User: How can a small protein cover a site where exposed hydrophobic side chains lie among hydroxyls, backbone groups and an arginine, all of which need partners once water is displaced? The target is a bacterial anti-sigma factor antagonist, and the design is a 67-residue minibinder.

Target: MKIVDEIKNDVVIIKLEGKVMGGPDATIFYGKLHEYVDAGKKKVIIDLSGVEWMSSVGLGMLISALTTMKNKGGELKLTGVTKTIQSLLTITRLMTIFESHDSIDDAIKTFK

Starting binder: QPEYSEAEKELLNVFQSLSDAVKEGKFTEKILKKAKEFVKKFAKNEGIDNEEIIEGYYDALEALANQ

Structure prediction before any mutation:
Amino acid sequence: MKIVDEIKNDVVIIKLEGKVMGGPDATIFYGKLHEYVDAGKKKVIIDLSGVEWMSSVGLGMLISALTTMKNKGGELKLTGVTKTIQSLLTITRLMTIFESHDSIDDAIKTFK
Amino acid sequence: QPEYSEAEKELLNVFQSLSDAVKEGKFTEKILKKAKEFVKKFAKNEGIDNEEIIEGYYDALEALANQ
């Protein structure tokens, strides 16, 4: 897994690329997320448009990121949910806990 | 393309079964407790020692139980 991150209009954008397979991928992701949370960022977008596959580890990673942001009084939104990720979230019945948008720009408009 | 292992398929089914039990009016706290015990065993057997991943699974079970 590769990770590319940036800040746009006070929104943290974390793009995941490739396959989210195991613990090393989660460690890199949590390192980035916690860096921004510790810096007081409240608005996070996870861009999944480059994700080819997501293991059960990746599922746990997304859910804990959502609850981490909620517990800190922030928000986490998804963009670029592919058919593969859509199927995973539908099978597990977890689709409704995430706010999903077609694009980063659409998601940015929904933050206060 | 990777496939889910049999253990992973069982985990995904635990989430699905918990949600379906709630929707069908068959949920009990015992079902949630057993699902959490499965998650703990699954994480140990798969070598998942990152507490944030494990907590993510627990959070998913809680969200499904409260839908």
């Amino acid at each position: 897994m590769k990770i590319v991150d940036e800040i746009k209009n006070d929104v943290v954008i974390i793009k995941l690329e490739g396959k989210v397979m195991g613990g090393p991928d989660a460690t890199i992701f949590y390192g980035k997320l916690h860096e921004y949370v510790d810096a007081g960022k409240k608005k996070v977008i996870i861009d999944l448009s480059g994700v080819e596959w997501m293991s059960s580890v990746g599922l746990g990673m997304l859910i804990s990121a959502l609850t981490t942001m909620k517990n800190k009084g922030g928000e986490l939104k998804l963009t670029g949910v592919t058919k593969t990720i859509q199927s995973l979230l539908t099978i597990t019945r977890l689709m409704t806990i995430f706010e999903s948008h077609d694009s980063i720009d659409d998601a940015i408009k929904t933050f206060k | 393309q990777p496939e889910y292992s049999e253990a992973e398929k069982e985990l995904l089914n635990v989430f699905q079964s918990l949600s379906d039990a709630v929707k069908e009016g068959k949920f009990t706290e015992k079902i949630l407790k057993k699902a959490k015990e499965f998650v703990k065993k699954f994480a140990k057997n798969e070598g998942i020692d990152n507490e944030e991943i494990i907590e993510g699974y627990y959070d998913a079970l809680e969200a499904l139980a409260n839908q």

Reply: It has to match both shape and polarity. Each variant is compared with the template, meaning the best design so far. All structures here, and every gain, loss or lack of change, are computed rather than measured.

User: Binder Ser19, in helix 1, rests against target Arg93. What does Ser19→Pro do?

Reply: Predicted affinity is lower. Proline only grazes target Arg93, and other contacts shift, with binder Phe15 losing target Leu59. Proline lacks a backbone NH and probably distorts the helix.

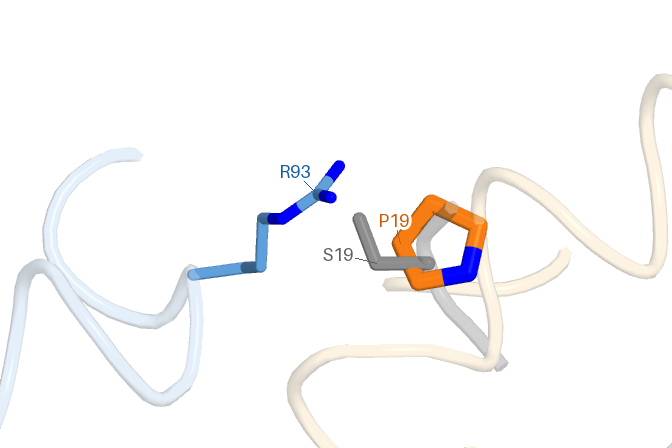
Ser19→Pro beside target Arg93, with the old side chain gray, the new one orange and target residues blue. The close-ups each come from a single predicted structure, whose polar contacts are dashed; only those that persist from model to model count as bonds in the text.

User: Binder Glu8, in helix 1, hydrogen-bonds to the backbone and side chain of target Ser56. What about Glu8→Ala?

Reply: The predicted effect is strongly negative, and no reliable binding pose emerges. Alanine's methyl group cannot form those bonds, which may be what positions the helix.

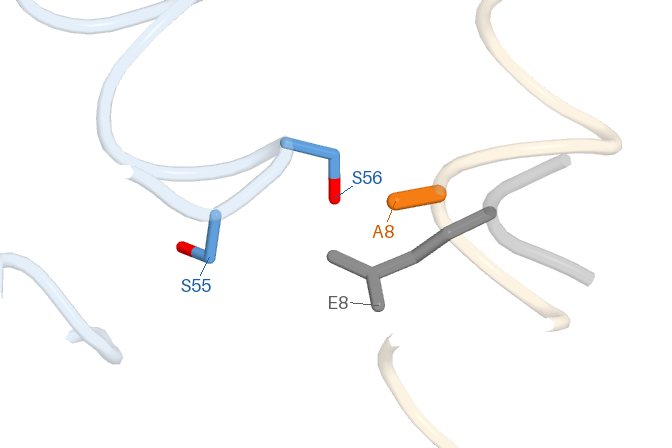
Glu8→Ala laid onto the template's pose, near target Ser55 and Ser56.

User: In helix 3, binder Ile53 touches target Ala26, Tyr30 and Val57. How does Ile53→Thr fare?

Reply: Predicted affinity is higher, and this variant becomes the template. Threonine gives up target Ala26 but keeps Val57, and hydrogen-bonds to Tyr30 through both side chain and backbone. It likely suits this partly polar spot by offering a hydroxyl alongside a methyl group.

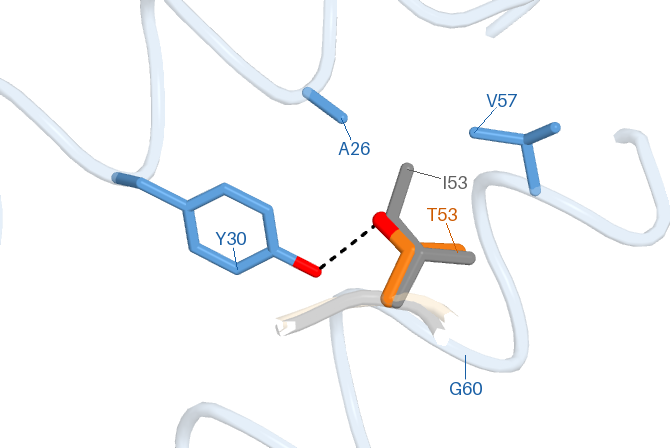
Ile53→Thr among target Ala26, Tyr30, Val57 and Gly60.

User: Binder Ala63, also in helix 3, just brushes target Ile97. What happens with Ala63→Gly?

Reply: Predicted affinity is much lower. Glycine makes no lasting contact with the target. So small a lost contact hardly explains the drop; glycine's flexibility may destabilize the helix.

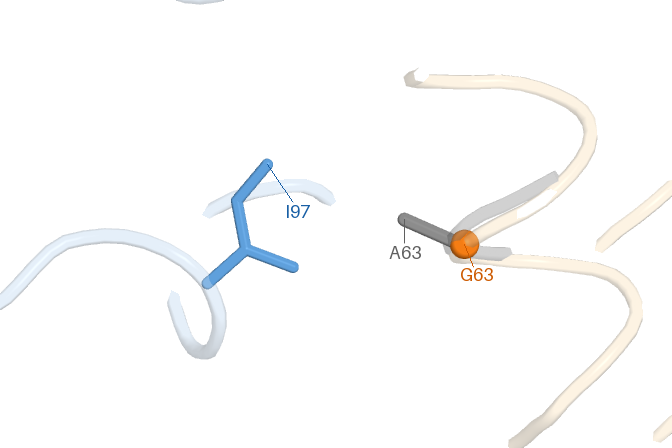
Ala63→Gly near target Ile97.

User: Its neighbor, binder Leu64, lies against target Arg93 and Leu94. And Leu64→Ala?

Reply: That has a large negative predicted effect, leaving the binder's placement uncertain. Alanine is presumably too short to cover this patch.

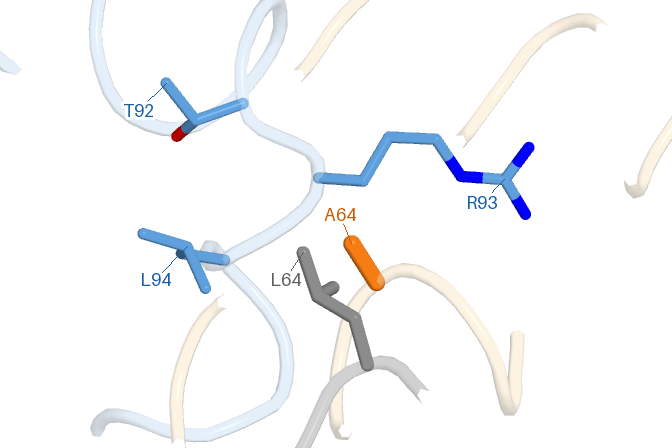
Leu64→Ala with target Thr92, Arg93 and Leu94.

User: Binder Asn50 sits in a loop against target Tyr30. Does Asn50→Val matter?

Reply: The predicted effect is neutral, so the template keeps asparagine. Valine meets the same tyrosine, suggesting that this contact does not need an amide.

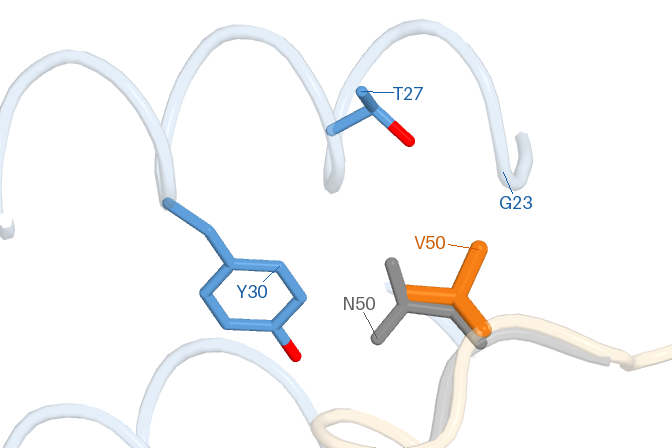
Asn50→Val near target Gly23, Thr27 and Tyr30.

User: Binder Tyr4, in the N-terminal loop, touches target Trp53 and Ser55 and hydrogen-bonds to the backbone of target Met54. What follows from Tyr4→Lys?

Reply: Much lower predicted affinity. Lysine still bonds to that backbone but loses the packing against target Trp53 and Ser55. Binder Leu12 picks up target Ile91, apparently too little to replace what the aromatic ring supplies.

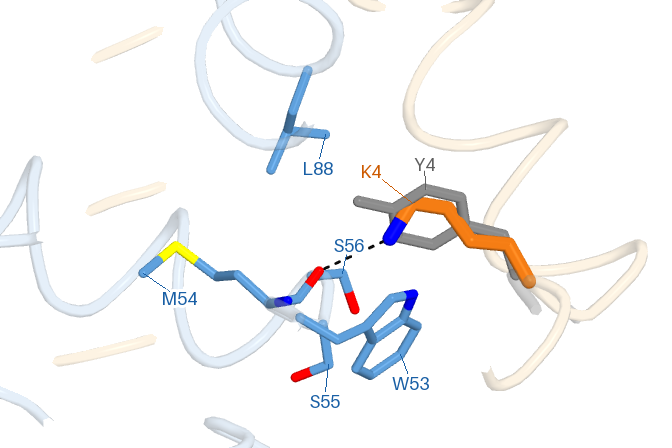
Tyr4→Lys beside target Trp53, Met54 and Ser55.

User: Binder Gln16, in helix 1, leans on target Arg93. What does Gln16→Arg give?

Reply: Predicted affinity is about the same, and glutamine stays. The new arginine still lies against target Arg93, bringing like charges close. Exposure to water may soften their repulsion.

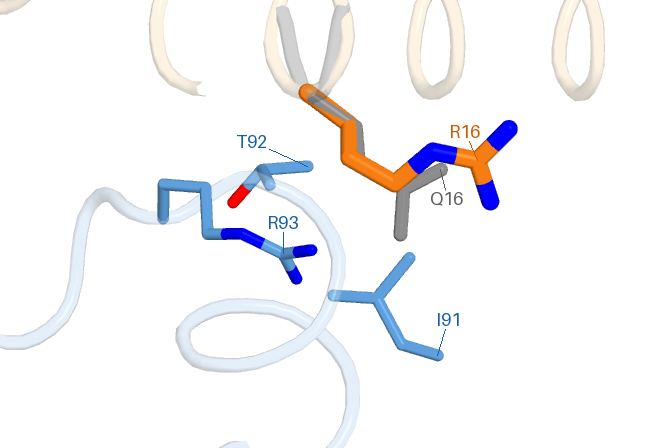
Gln16→Arg with target Ile91, Thr92 and Arg93.

User: Back at binder Leu64, which contacts target Arg93 and Leu94, what about Leu64→Ile?

Reply: The predicted effect is strongly negative. Isoleucine keeps target Leu94 but loses Arg93, although binder Ala63 now packs against target Ile97. Together with the alanine variant, this suggests that leucine's reach and shape matter beyond its hydrophobicity.

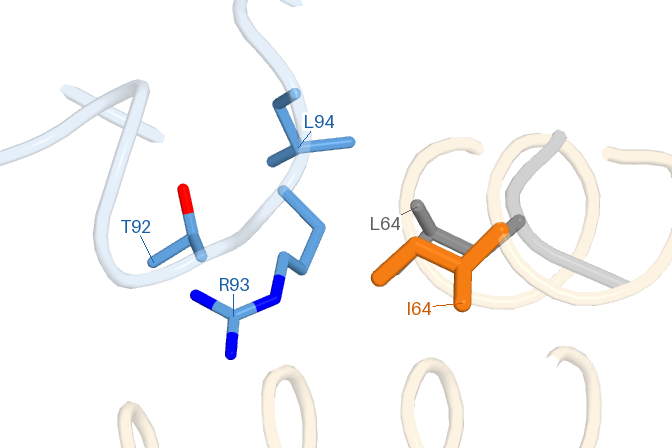
Leu64→Ile beside target Thr92, Arg93 and Leu94.

User: Glu8→Gln puts an amide where the binder's carboxylate bonds to target Ser56. How does it compare?

Reply: Predicted affinity is far lower, with no dependable pose. Glutamine is nearly the same size, so the charge, or having both oxygens accept hydrogen bonds, probably matters.

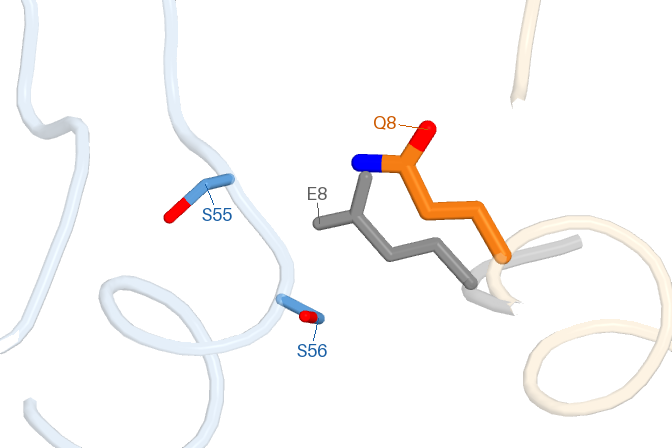
Glu8→Gln laid onto the template's pose, by target Ser55 and Ser56.

User: What about Ser19→Tyr, where the binder's serine touches target Arg93?

Reply: The predicted effect is neutral, and serine is retained. Tyrosine reaches target Thr96 as well as Arg93, while binder Phe42 and Ala63 gain contacts with target Ser56 and Ile97, respectively. The added contacts bring no clear benefit. Given the proline result, this position may depend more on helix geometry than on size.

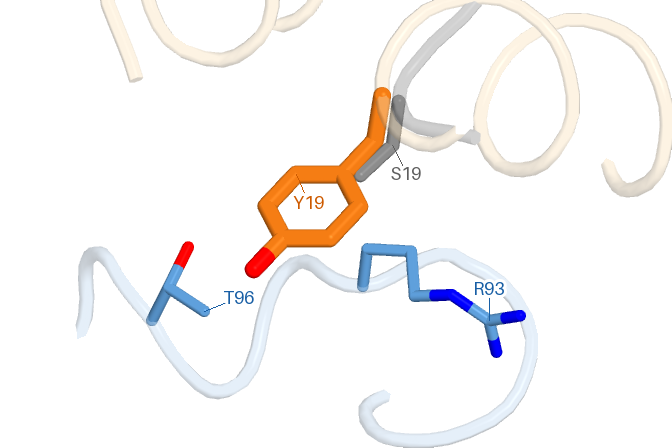
Ser19→Tyr with target Arg93 and Thr96.

User: Glu8→Arg reverses the charge of the binder residue bonded to target Ser56. What is the result?

Reply: Predicted affinity is much lower, and the binder again cannot be placed with confidence. All three replacements point to a need for the carboxylate here.

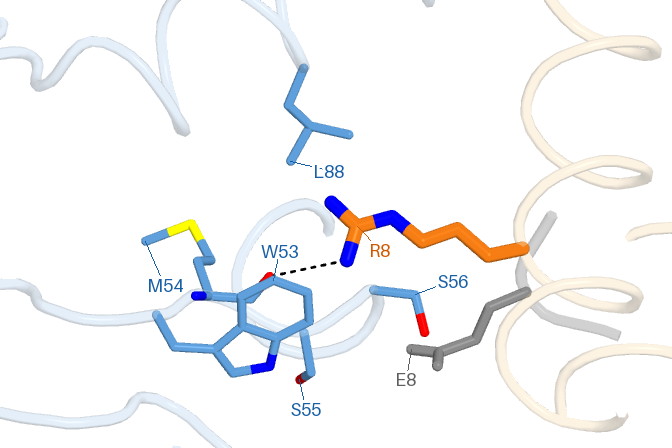
Glu8→Arg near target Trp53, Met54, Ser55, Ser56 and Leu88.

User: Binder Asp59, in helix 3, touches and hydrogen-bonds to target Thr67. How does Asp59→Thr do?

Reply: Its predicted effect is negative. Threonine only skims target Ile63 and Thr67, and binder Phe15 loses target Leu59. The missing hydrogen bond is a likely cause.

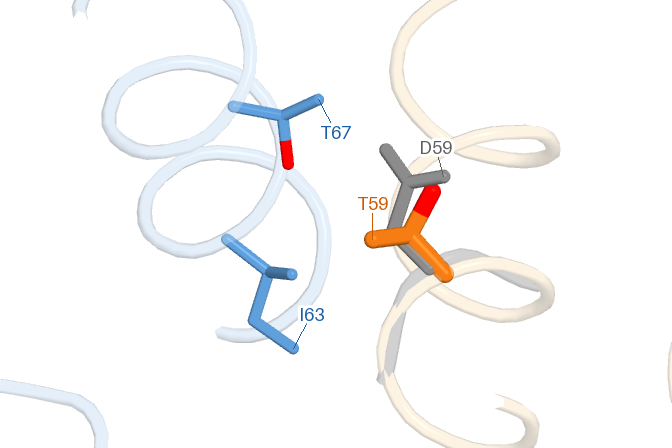
Asp59→Thr beside target Ile63 and Thr67.

User: In helix 1, binder Leu12 sits against target Leu88 and Thr92. What does Leu12→Phe change?

Reply: Predicted affinity is higher, so the template now carries Phe12 along with Thr53. The ring keeps both contacts and extends to target Ser56 and Leu59, while binder Phe42 also meets target Ser56. The larger side chain probably fills this mostly hydrophobic space more completely.

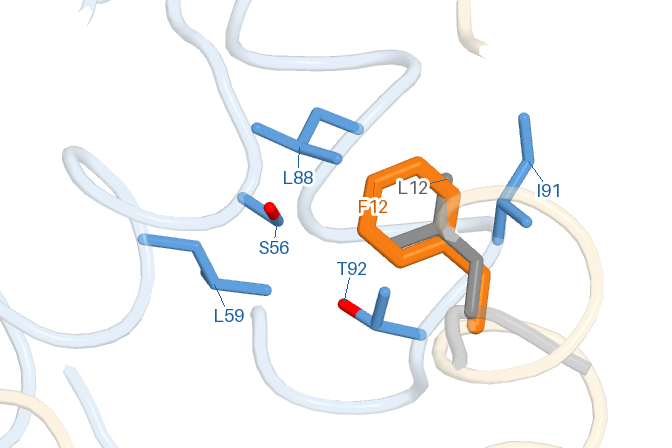
Leu12→Phe among target Ser56, Leu59, Leu88, Ile91 and Thr92.

User: Binder Lys23, in helix 1, holds its positive charge near target Arg93. And Lys23→Arg?

Reply: Predicted affinity is essentially unchanged, and lysine stays. Arginine no longer sits close to that charge and only grazes target Thr96, which suggests that the original repulsion costs little.

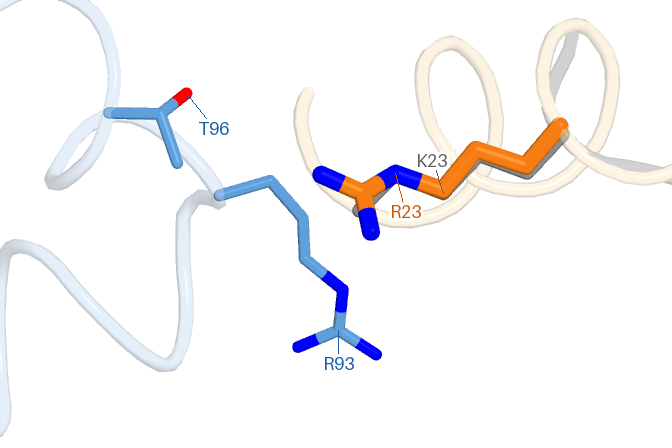
Lys23→Arg near target Arg93 and Thr96.

User: Gln67, at the binder's C-terminus, scarcely reaches target Thr96. What does Gln67→Arg do?

Reply: The predicted effect is neutral, so the edit is not carried forward. Arginine's contact is just as faint. Elsewhere, binder Pro2 gains target Met21 and binder Phe42 loses target Ser56. This end of the chain probably contributes little.

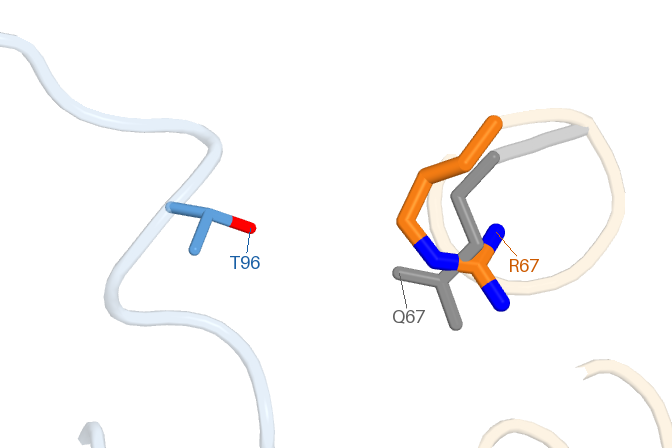
Gln67→Arg beside target Thr96.

User: With Phe12 in the template, binder Gln16 still rests on target Arg93. How does Gln16→Arg fare in this setting?

Reply: Again predicted affinity hardly moves, and the template stands. Arginine packs beside target Arg93 despite the like charge, and binder Phe42 slips off target Ser56. Either long polar side chain seems acceptable.

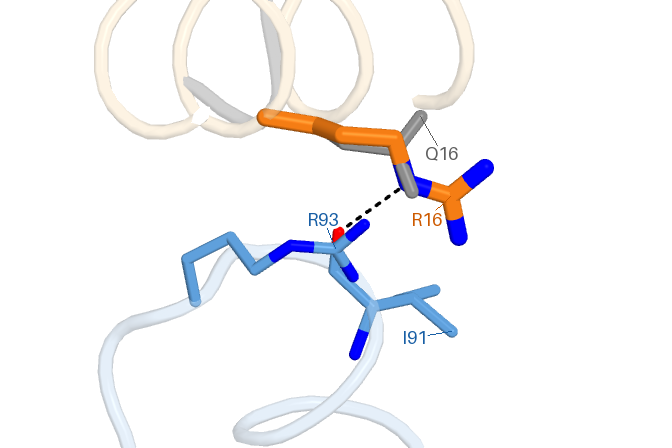
Gln16→Arg with target Ile91 and Arg93.

User: Binder Phe42, in helix 2, touches target Ser56 in the template. What about Phe42→Gln?

Reply: Predicted affinity is lower. Glutamine has no stable target contact, and binder Thr53 loses target Val57. Other variants lose the Phe42 contact with neutral predicted effects, so the ring may matter more for supporting the binder's own fold.

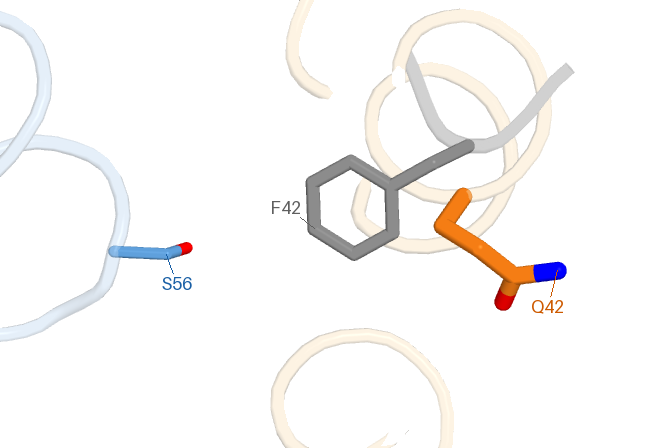
Phe42→Gln near target Ser56.

User: Which design is best overall, and what does this target want from a binder?

Reply: The best is Leu12→Phe + Ile53→Thr, with much higher predicted affinity than the start and a confidently modelled interface.

Final binder: QPEYSEAEKELFNVFQSLSDAVKEGKFTEKILKKAKEFVKKFAKNEGIDNEETIEGYYDALEALANQ

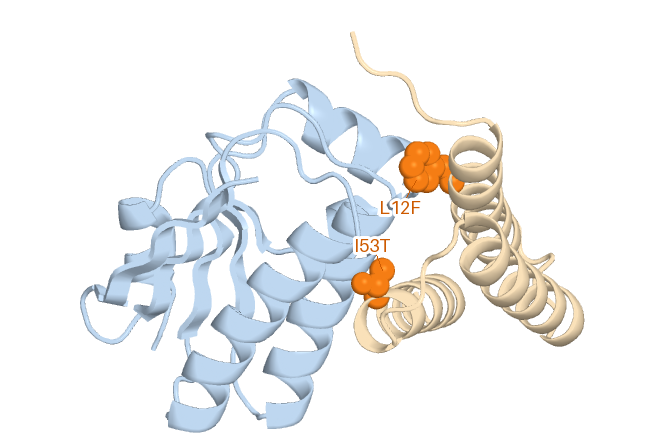
The whole final complex, with the target pale blue, the binder pale orange and the changed binder side chains, Phe12 and Thr53, as orange spheres.

The predictions favor a binder with a carboxylate at position 8 for target Ser56, an aromatic ring at 4 against target Trp53, and leucine at 64 over target Arg93 and Leu94. They also favor phenylalanine at 12, spanning target Leu59, Leu88 and Thr92, threonine at 53 to hydrogen-bond with target Tyr30, and aspartate at 59 for target Thr67. Binder Ala63 and Phe42 are worth keeping, probably as structural support.

The modelled interface also includes a salt bridge from binder Asp20 to target Arg93, and hydrogen bonds from binder Glu52 to target His34 and from binder Tyr57 to the backbone of target Ser56 and Val57, though no variant tests these residues.

Binder positions 16, 23, 50 and 67 tolerate the edits tried, as 19 tolerates tyrosine, without predicted gain. The predictions argue against proline at 19 or glycine at 63 within the helices, against shortening or rebranching Leu64, and against replacing Glu8, even with its closely matched amide.